# Minibinder variants against an Arthrobacter NUDIX hydrolase

The target is a NUDIX hydrolase from Arthrobacter.

Target sequence: MGHIGSYLWKIRQHLGSQLVLLPGAQGLVLGQEGHALFQRRADNGVWELPAGGCEPGQSFRTAAVAELFEETGLVAKIEDLEPFACLSDPSIHTLTYPNGDQVQAFAMCFVLASWEGSLSAEESEVSDLGFFPLIDPPSPTHAPTLEVLKLYALFRETGVFQAN

Starting binder: SNDSADLKEFRRLRRIVEKKLAAAPGALHKALRRILGYIEKAIAAVKNGQGDLADDYRKDIRKAYQFYLKKAAQLAVFLKKQAAQ

In silico complex, binder last:
């Protein structure tokens, strides 16, 4: 979704709701007992991982840590991010948002177990934050997020980066 | 205030926020860009003769600035803790 002032928001001023290809990053933040941090979207109440589109000048790693801080208040080091997947399958990661905007997203997925700070939701975008078991994610969960959890399980089993 | 004075004010604010963005760490960029987005809407509203709408965007600019200050303070706390280690 194109937040006001973002690069995607500027593109929307010219293209409207047409399909946009969006590079982005997301983080699977592990806390105690291996529970993962989920955030609940303010606009539709659906749970997802902290995620966002890349801005000009960002790498996937800098986008991941910046978005994590902005949305959740957590501070992570770039070197603590471990890449495990890229979710790019258009049958899974092509989205139409409630306002009609269409996105085909390419998400670089990182896992991390080391971070600082305390949870603080960005209330215009995030209505709730919580740690949930990977095998029992909160309901309802964003469908592409469920696919990312499957890719993480495959990464754990094989040690091999998952390109989807 | 007339349209010319309002445009001059918003363009000055834009310049100030652009300088902050250029100097800011990446963690604060989204908050600063949100302020810039509302300033652009305010400028457009003034150019279209929509003074009441521009006043509404002025309120949005103030809220976005307060959010930026909150994030900047949060980041400063973490940087101070890291330096103390």
């Amino acid at each position: 979704m194109g937040h006001i002032g973002s690069y995607l928001w500027k593109i929307r001023q010219h293209l409207g709701s047409q399909l946009v290809l969006l590079p982005g990053a997301q983080g699977l933040v592990l806390g105690q007992e291996g529970h993962a941090l989920f955030q609940r979207r303010a606009d539709n109440g659906v749970w997802e991982l902290p995620a966002g589109g890349c801005e000009p000048g960002q790498s996937f790693r800098t986008a991941a840590v910046a978005e994590l801080f902005e949305e959740t208040g957590l501070v992570a080091k770039i070197e603590d991010l471990e890449p495990f997947a890229c979710l790019s399958d258009p049958s899974i990661h092509t989205l139409t948002y409630p306002n009609g905007d269409q996105v085909q997203a390419f998400a670089m997925c990182f896992v991390l177990a080391s971070w600082e700070g305390s949870l603080s939701a960005e209330e215009s975008e995030v209505s709730d934050l919580g740690f949930f078991p990977l095998i029992d994610p909160p309901s309802p969960t964003h469908a592409p997020t469920l696919e990312v959890l499957k890719l993480y399980a495959l990464f754990r089993e094989t040690g091999v980066f998952q390109a989807n | 205030s007339n349209d010319s004075a309002d445009l001059k004010e918003f363009r000055r604010l834009r310049r100030i926020v652009e300088k902050k963005l250029a100097a800011a760490p990446g963690a604060l960029h989204k908050a600063l860009r949100r302020i810039l987005g509302y300033i652009e809407k305010a400028i457009a509203a003034v150019k279209n003769g929509q003074g009441d709408l521009a006043d509404d965007y002025r309120k949005d600019i103030r809220k976005a600035y307060q959010f930026y200050l909150k994030k900047a303070a949060q980041l400063a706390v973490f940087l101070k803790k890291q330096a103390a280690q």

Every structure and every effect on binding described here is a computed prediction, not a measurement.

## K30H and K71Y

With K30H and K71Y in the binder, interaction with the target is predicted to be strongly disfavoured relative to the starting design, which is the first parent. In the parent, K30 lies against target H3 and E70 and forms salt bridges with E67 and E125. Binder K71 hydrogen-bonds to the backbone of target F69 and E70.

The variant cannot be placed reliably on the target. Removing lysines from such an acidic surface is a plausible cause, though neither change is tested alone. The parent stays.

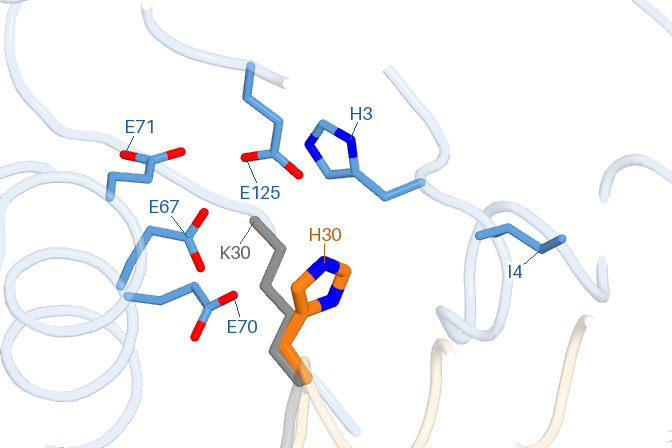
K30H laid onto the parent's pose, with the old side chain in gray, the new one in orange and target residues, including H3, E67, E70 and E125, in blue. Here and below, any dashes link polar atoms that lie close in one sampled model; the description keeps to bonds found in a majority of the models.

## Y38V and Q82D

For the Y38V and Q82D design, the predicted strength of binding shrinks sharply. The parent's Y38 rests on target I4, while its Q82 only grazes target K77. The variant has no dependable bound arrangement, so its contacts are unknown. Valine may be too short to cover I4 and is a poor helix former, but the aspartate could also contribute. Both changes are dropped.

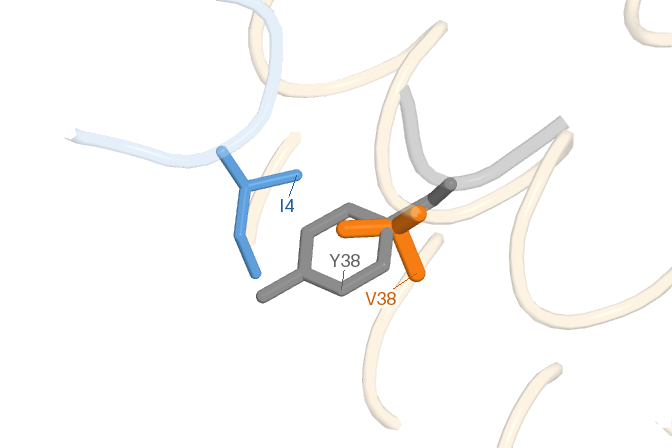
Y38V beside target I4.

## K41E and F78Y

Predicted affinity after K41E and F78Y stands above that of the parent. Binder K41 touches target I4 and W9, whereas E41 keeps only W9. At binder position 78, the ring stays on target V75 and exchanges G117 for E116. Elsewhere, binder K70 gains a hydrogen bond to target S120.

Tyrosine may suit a spot where a hydrophobic residue borders a polar one, although its share of the gain is not isolated. This design becomes the parent.

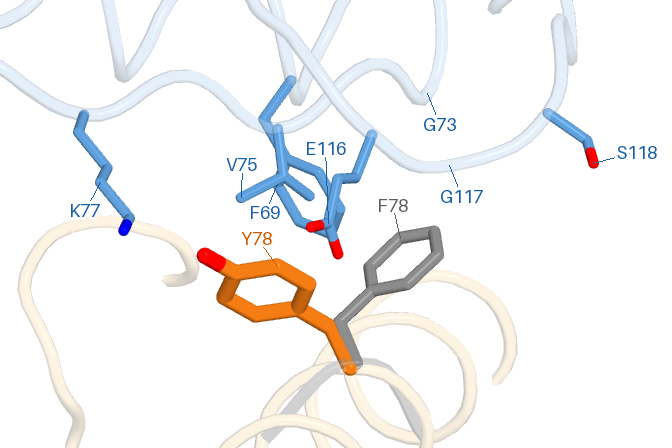
F78Y among target residues including V75, K77, E116 and G117.

## R33P and L75I

Against the parent, the R33P and L75I design loses heavily on predicted affinity. Binder R33 makes only glancing contact with target I4, G5 and E55, and P33 no longer reaches E55. Binder I75 actually sits more closely on target F69 than L75 does, and adds V75.

These contacts do little to explain the loss. A likely cause is proline within the binder's second helix, where it cannot donate a backbone hydrogen bond. Neither change is kept.

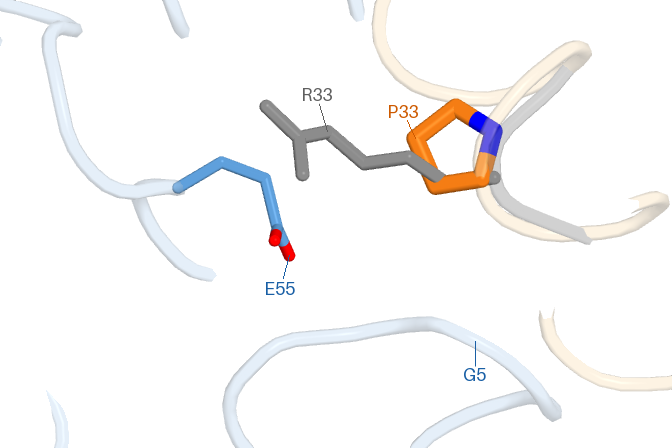
R33P near target G5 and E55.

## G37I and E40L

G37I with E40L is flagged for a large predicted loss of affinity. In the parent, G37 lightly brushes target I4, G5 and W9, and binder E40 just reaches W9. No reliable complex emerges for the variant. Glycine may let the second helix approach the target where a branched side chain would not fit, though the leucine's effect is not separated out. The parent is retained.

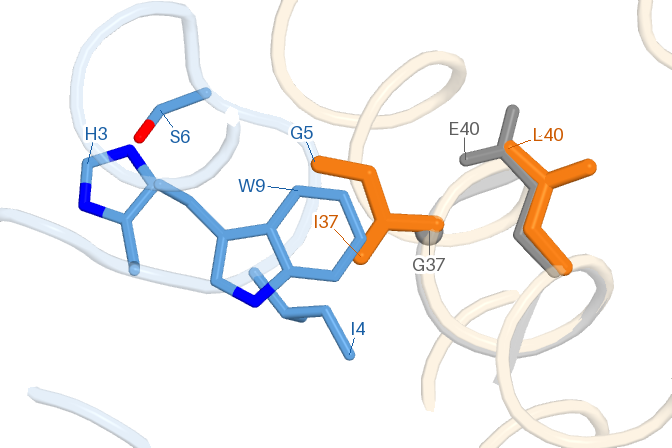
G37I and E40L laid onto the parent's pose, near target I4, G5 and W9.

## Y38L and Y78F

Relative to the parent, Y38L with Y78F seems to disfavour complex formation in the prediction. Binder L38 still meets target I4, binder F78 still meets target V75 and E116, and binder R33 gains contact with target G5.

With the same partners retained, the contacts offer no clear explanation. The ring at position 38, the hydroxyl at 78, or both may matter. Both tyrosines stay.

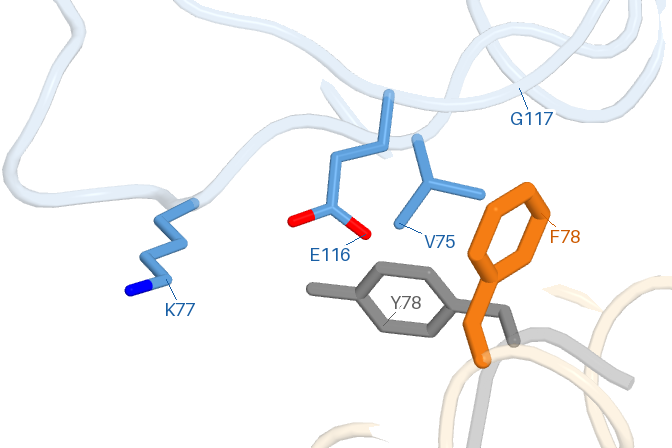
Y78F beside target V75, K77, E116 and G117.

## A27L

With A27L, interaction with the target is predicted to be favoured over that of the parent. Binder A27 touches only target F69, while leucine keeps that contact and extends to A66. The larger aliphatic side chain probably buries more of the nonpolar surface on this target helix. As the only change, A27L accounts for the gain, and it is carried forward.

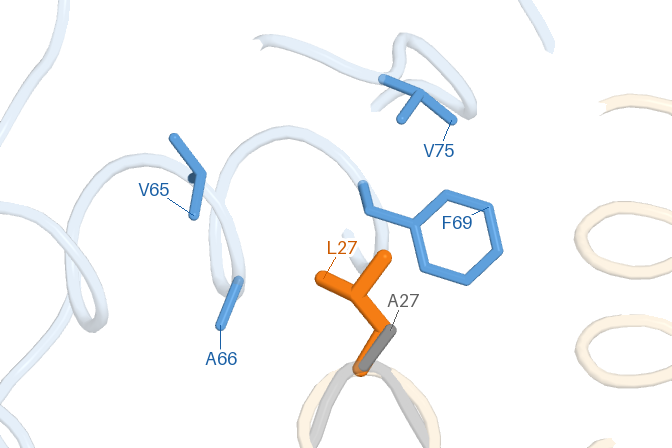
A27L against target V65, A66, F69 and V75.

## K30N and K71R

For the K30N and K71R design, the predicted strength of binding grows substantially. Binder N30 replaces the lysine's salt bridge to target E67 with a hydrogen bond, staying against E70 but leaving H3. Binder R71 keeps the hydrogen bonds to the backbone of target F69 and E70, and adds both the backbone and side chain of S120. Binder R33 and L75 settle onto target E55 and F69 respectively, while binder R34 leaves target I4.

Arginine's broad guanidinium group may bridge the target's helix and neighbouring loop better than lysine can, but the gain belongs to the pair. This design becomes the parent.

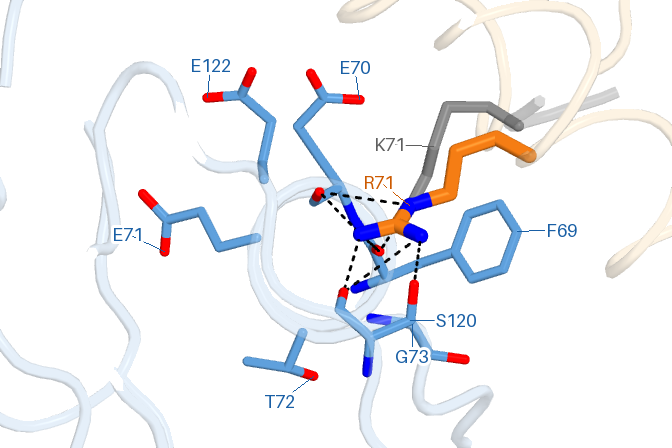
K71R among target residues including F69, E70, S120 and E122.

## R71W and L75R

Predicted affinity after R71W and L75R stands far below that of the parent. The changes remove binder R71, with its hydrogen bonds to target F69, E70 and S120, and put a charge where binder L75 leans on target F69. The variant's placement is too uncertain to assign contacts. Tryptophan probably cannot reproduce arginine's bonding, and arginine may be a poor substitute for leucine against a ring. Both changes are discarded.

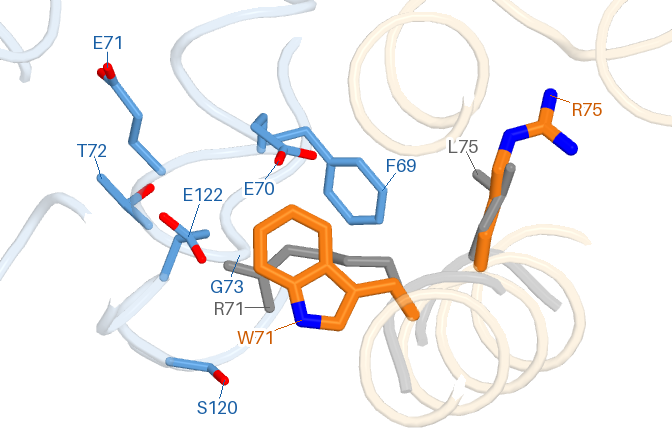
R71W and L75R laid onto the parent's pose, near target F69, E70 and S120.

## L28Y and R71H

Against the parent, the L28Y and R71H design loses by a wide margin on computed affinity. Binder L28 skims target F69, and Y28 finds no consistent partner. Binder H71 remains against target F69 but makes none of the arginine's hydrogen bonds, and binder Q74 loses its hold on target F69 and S120.

Histidine is shorter than arginine and mostly neutral, so it probably cannot span these acceptors. The parent is unchanged.

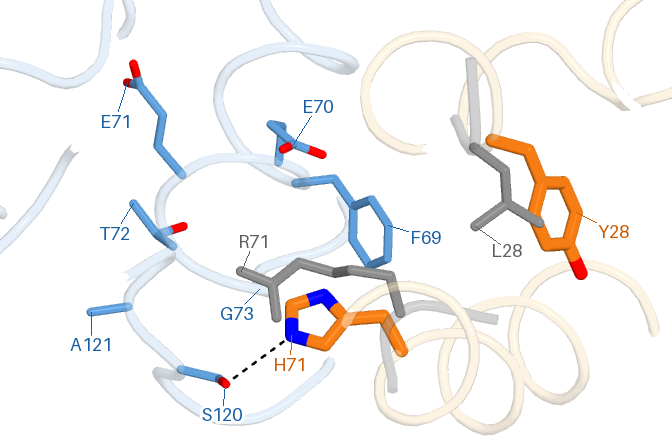
R71H and L28Y with target residues including F69, E70 and S120.

## Y78K

Y78K is flagged for a predicted loss of affinity. The parent's Y78 lies across target V75 and E116, whereas lysine retains only V75 and forms no salt bridge with the glutamate. This site appears to reward a broad ring more than a flexible positive side chain, even with an acidic residue nearby. Y78 stays.

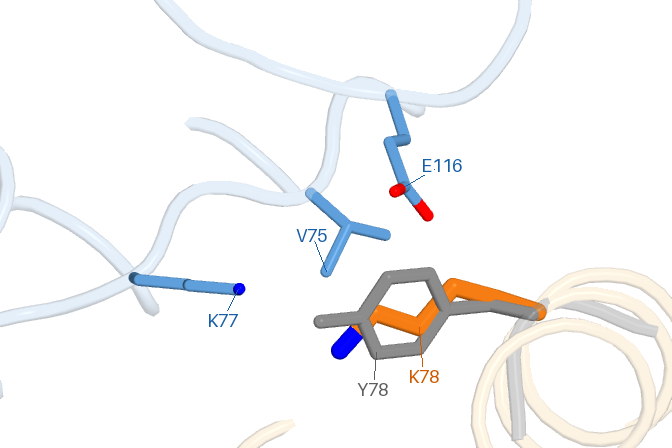
Y78K beside target V75, K77 and E116.

## F67W and Q74M

Relative to the parent, F67W with Q74M seems to disfavour formation of the modelled complex. Binder F67 contacts target E70 and E122, while W67 keeps only E122. Binder M74 touches target F69, G73 and S120 but lacks the glutamine's hydrogen bond to S120. The backbone hydrogen bond from binder A31 to target E70 also disappears.

The methionine's wider contact may not repay the lost polar bonds, or the bulkier ring may shift the fit. Neither change is carried forward.

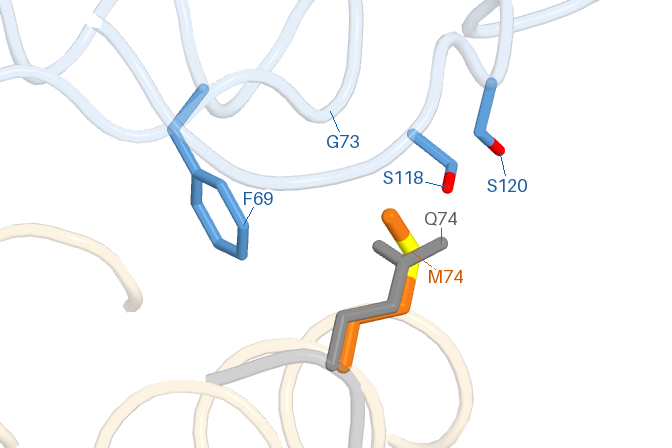
Q74M near target F69, G73, S118 and S120.

## E40I

With E40I, interaction with the target is expected to be essentially unaffected. Binder E40 scarcely reaches target W9, and isoleucine makes fuller contact with the ring. The added nonpolar contact brings no clear benefit, perhaps because the position is peripheral. The parent keeps E40.

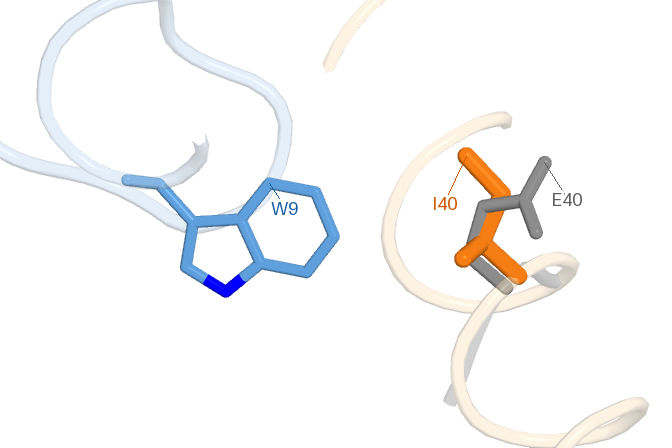
E40I beside target W9.

## L28F and R34K

For the L28F and R34K design, the predicted strength of binding shrinks. Binder R34 forms salt bridges with target E70, E122 and E125 and a hydrogen bond with S124. Lysine keeps all but the E70 bridge, and touches target I4 in place of H3. Binder F28 moves onto target F69, but binder Q74 and L75 come off it, and binder A31 loses its bond to target E70.

Lysine may span the acidic cluster less well, and the new ring may displace other side chains around F69. Both changes are dropped.

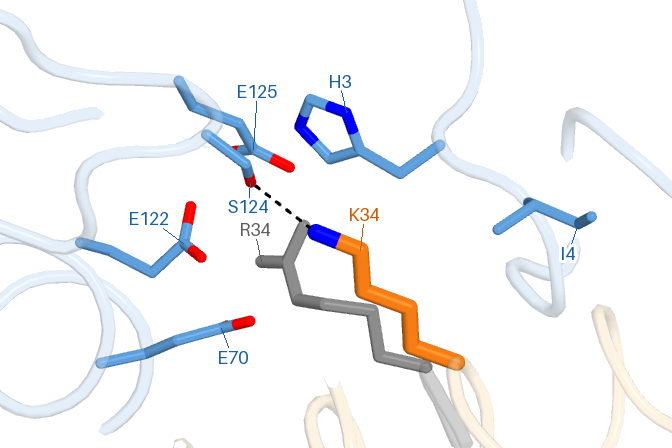
R34K among target H3, I4, E70, E122, S124 and E125.

## G37F

Computed affinity after G37F stands far below that of the parent. Phenylalanine presses against target I4, G5 and W9, which glycine only brushes, and binder E41 loses contact with W9. Together with the design containing G37I, this suggests that there is little room here and that added bulk disturbs the fit. G37 is retained.

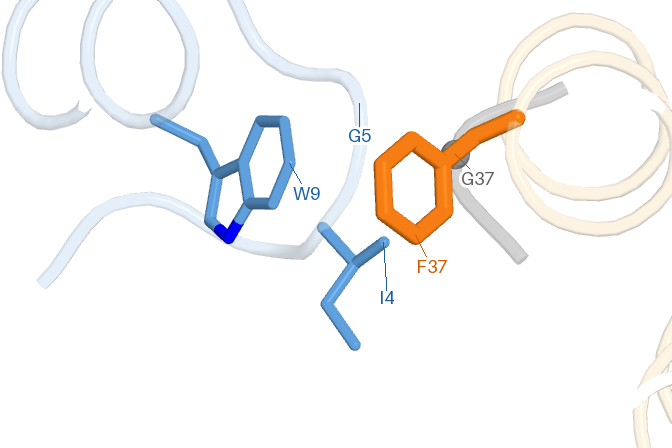
G37F against target I4, G5 and W9.

## L27F

Against the parent, the L27F design roughly ties on predicted affinity. In this parent, L27 sits on target V65 and F69. Phenylalanine keeps both and adds V75, while binder N30 gains contact with target H3. Leucine apparently already captures most of what this hydrophobic patch offers, and it stays.

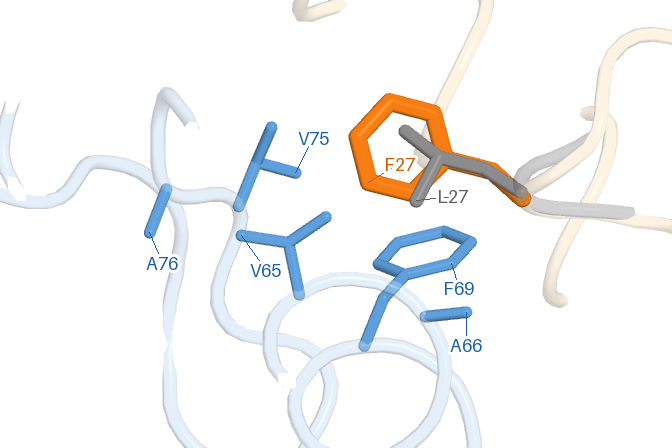
L27F with target residues including V65, F69 and V75.

## A31T and R71V

A31T with R71V is flagged for a steep drop in predicted affinity. Binder T31 lacks the alanine's backbone hydrogen bond to target E70, and binder V71 touches target F69 without any of the arginine's hydrogen bonds. Binder N30 switches its bond from target E67 to E70, and binder R33 loses target E55.

New contacts from binder L28 to target F69 and from binder F67 to target S120 do not compensate. Losing R71 is a likely cause, though threonine may add to it. The parent stands.

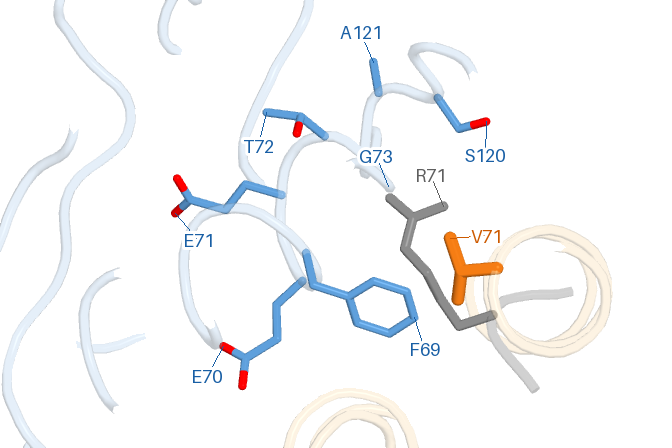
R71V near target residues including F69, E70 and S120.

## E40R

Relative to the parent, E40R seems to leave predicted complex formation about the same. Binder E40 has only marginal contact with target W9, and arginine brings a like charge close to target K10 without evident cost. Glutamate, isoleucine and arginine all fare similarly, which suggests a tolerant position. The change is not kept.

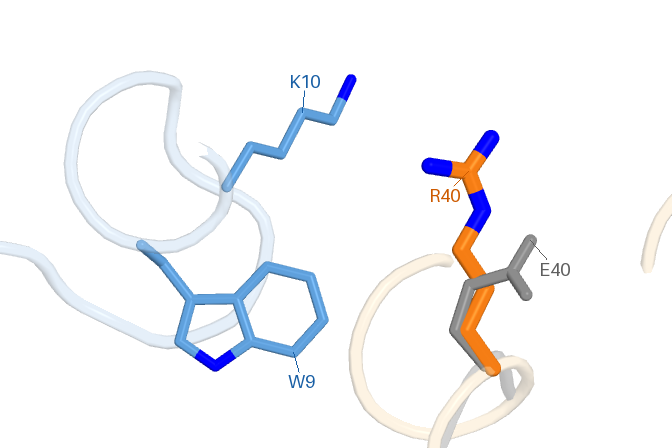
E40R near target W9 and K10.

## The resulting design and what the target favours

The best design overall carries A27L, K30N, K41E, K71R and F78Y. It is predicted to bind far better than the starting design, and its interface is modelled with confidence.

Final binder: SNDSADLKEFRRLRRIVEKKLAAAPGLLHNALRRILGYIEEAIAAVKNGQGDLADDYRKDIRKAYQFYLKRAAQLAVYLKKQAAQ

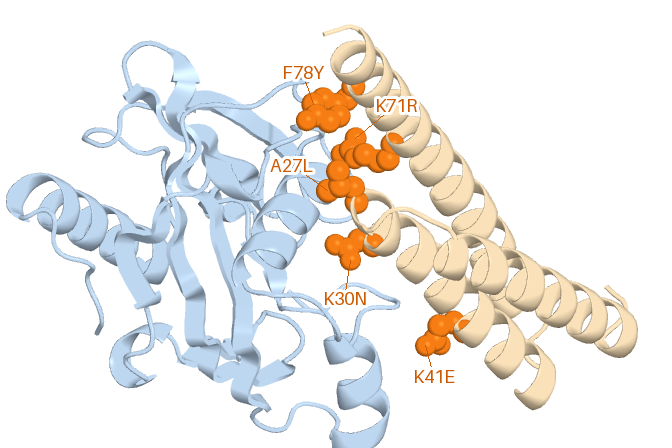
The whole final complex, with the target in pale blue, the binder in pale orange and the side chains that differ from the start as orange spheres.

The predictions favour a binder whose second and third helices present hydrogen-bond donors to the target's acidic surface. Binder R71 links the backbone of target F69 and E70 to S120, and binder R34 bridges target E70, E122 and E125. Around them, the binder's N30 bonds to target E67, its A31 backbone to E70, its R33 to E55, and its K70 and Q74 to S120.

For nonpolar contact, they favour leucine or phenylalanine at binder position 27 against target V65 and F69, with binder L75 also on F69. The binder's Y78 covers target V75 and E116, its Y38 covers I4, and its F67 lies along E70 and E122. Near target W9, the preferred binder has glycine at 37 and glutamate at 41, while position 40 accepts varied chemistry.

The predictions argue against bulk at binder position 37 and lysine at 78. On the less direct evidence of paired changes, they also argue against proline at 33, aromatic or short side chains at 71, lysine at 34 and smaller aliphatic residues at 38. Extra contact alone does not reliably improve predicted binding, particularly when hydrogen bonds around target E70 and S120 are lost with it.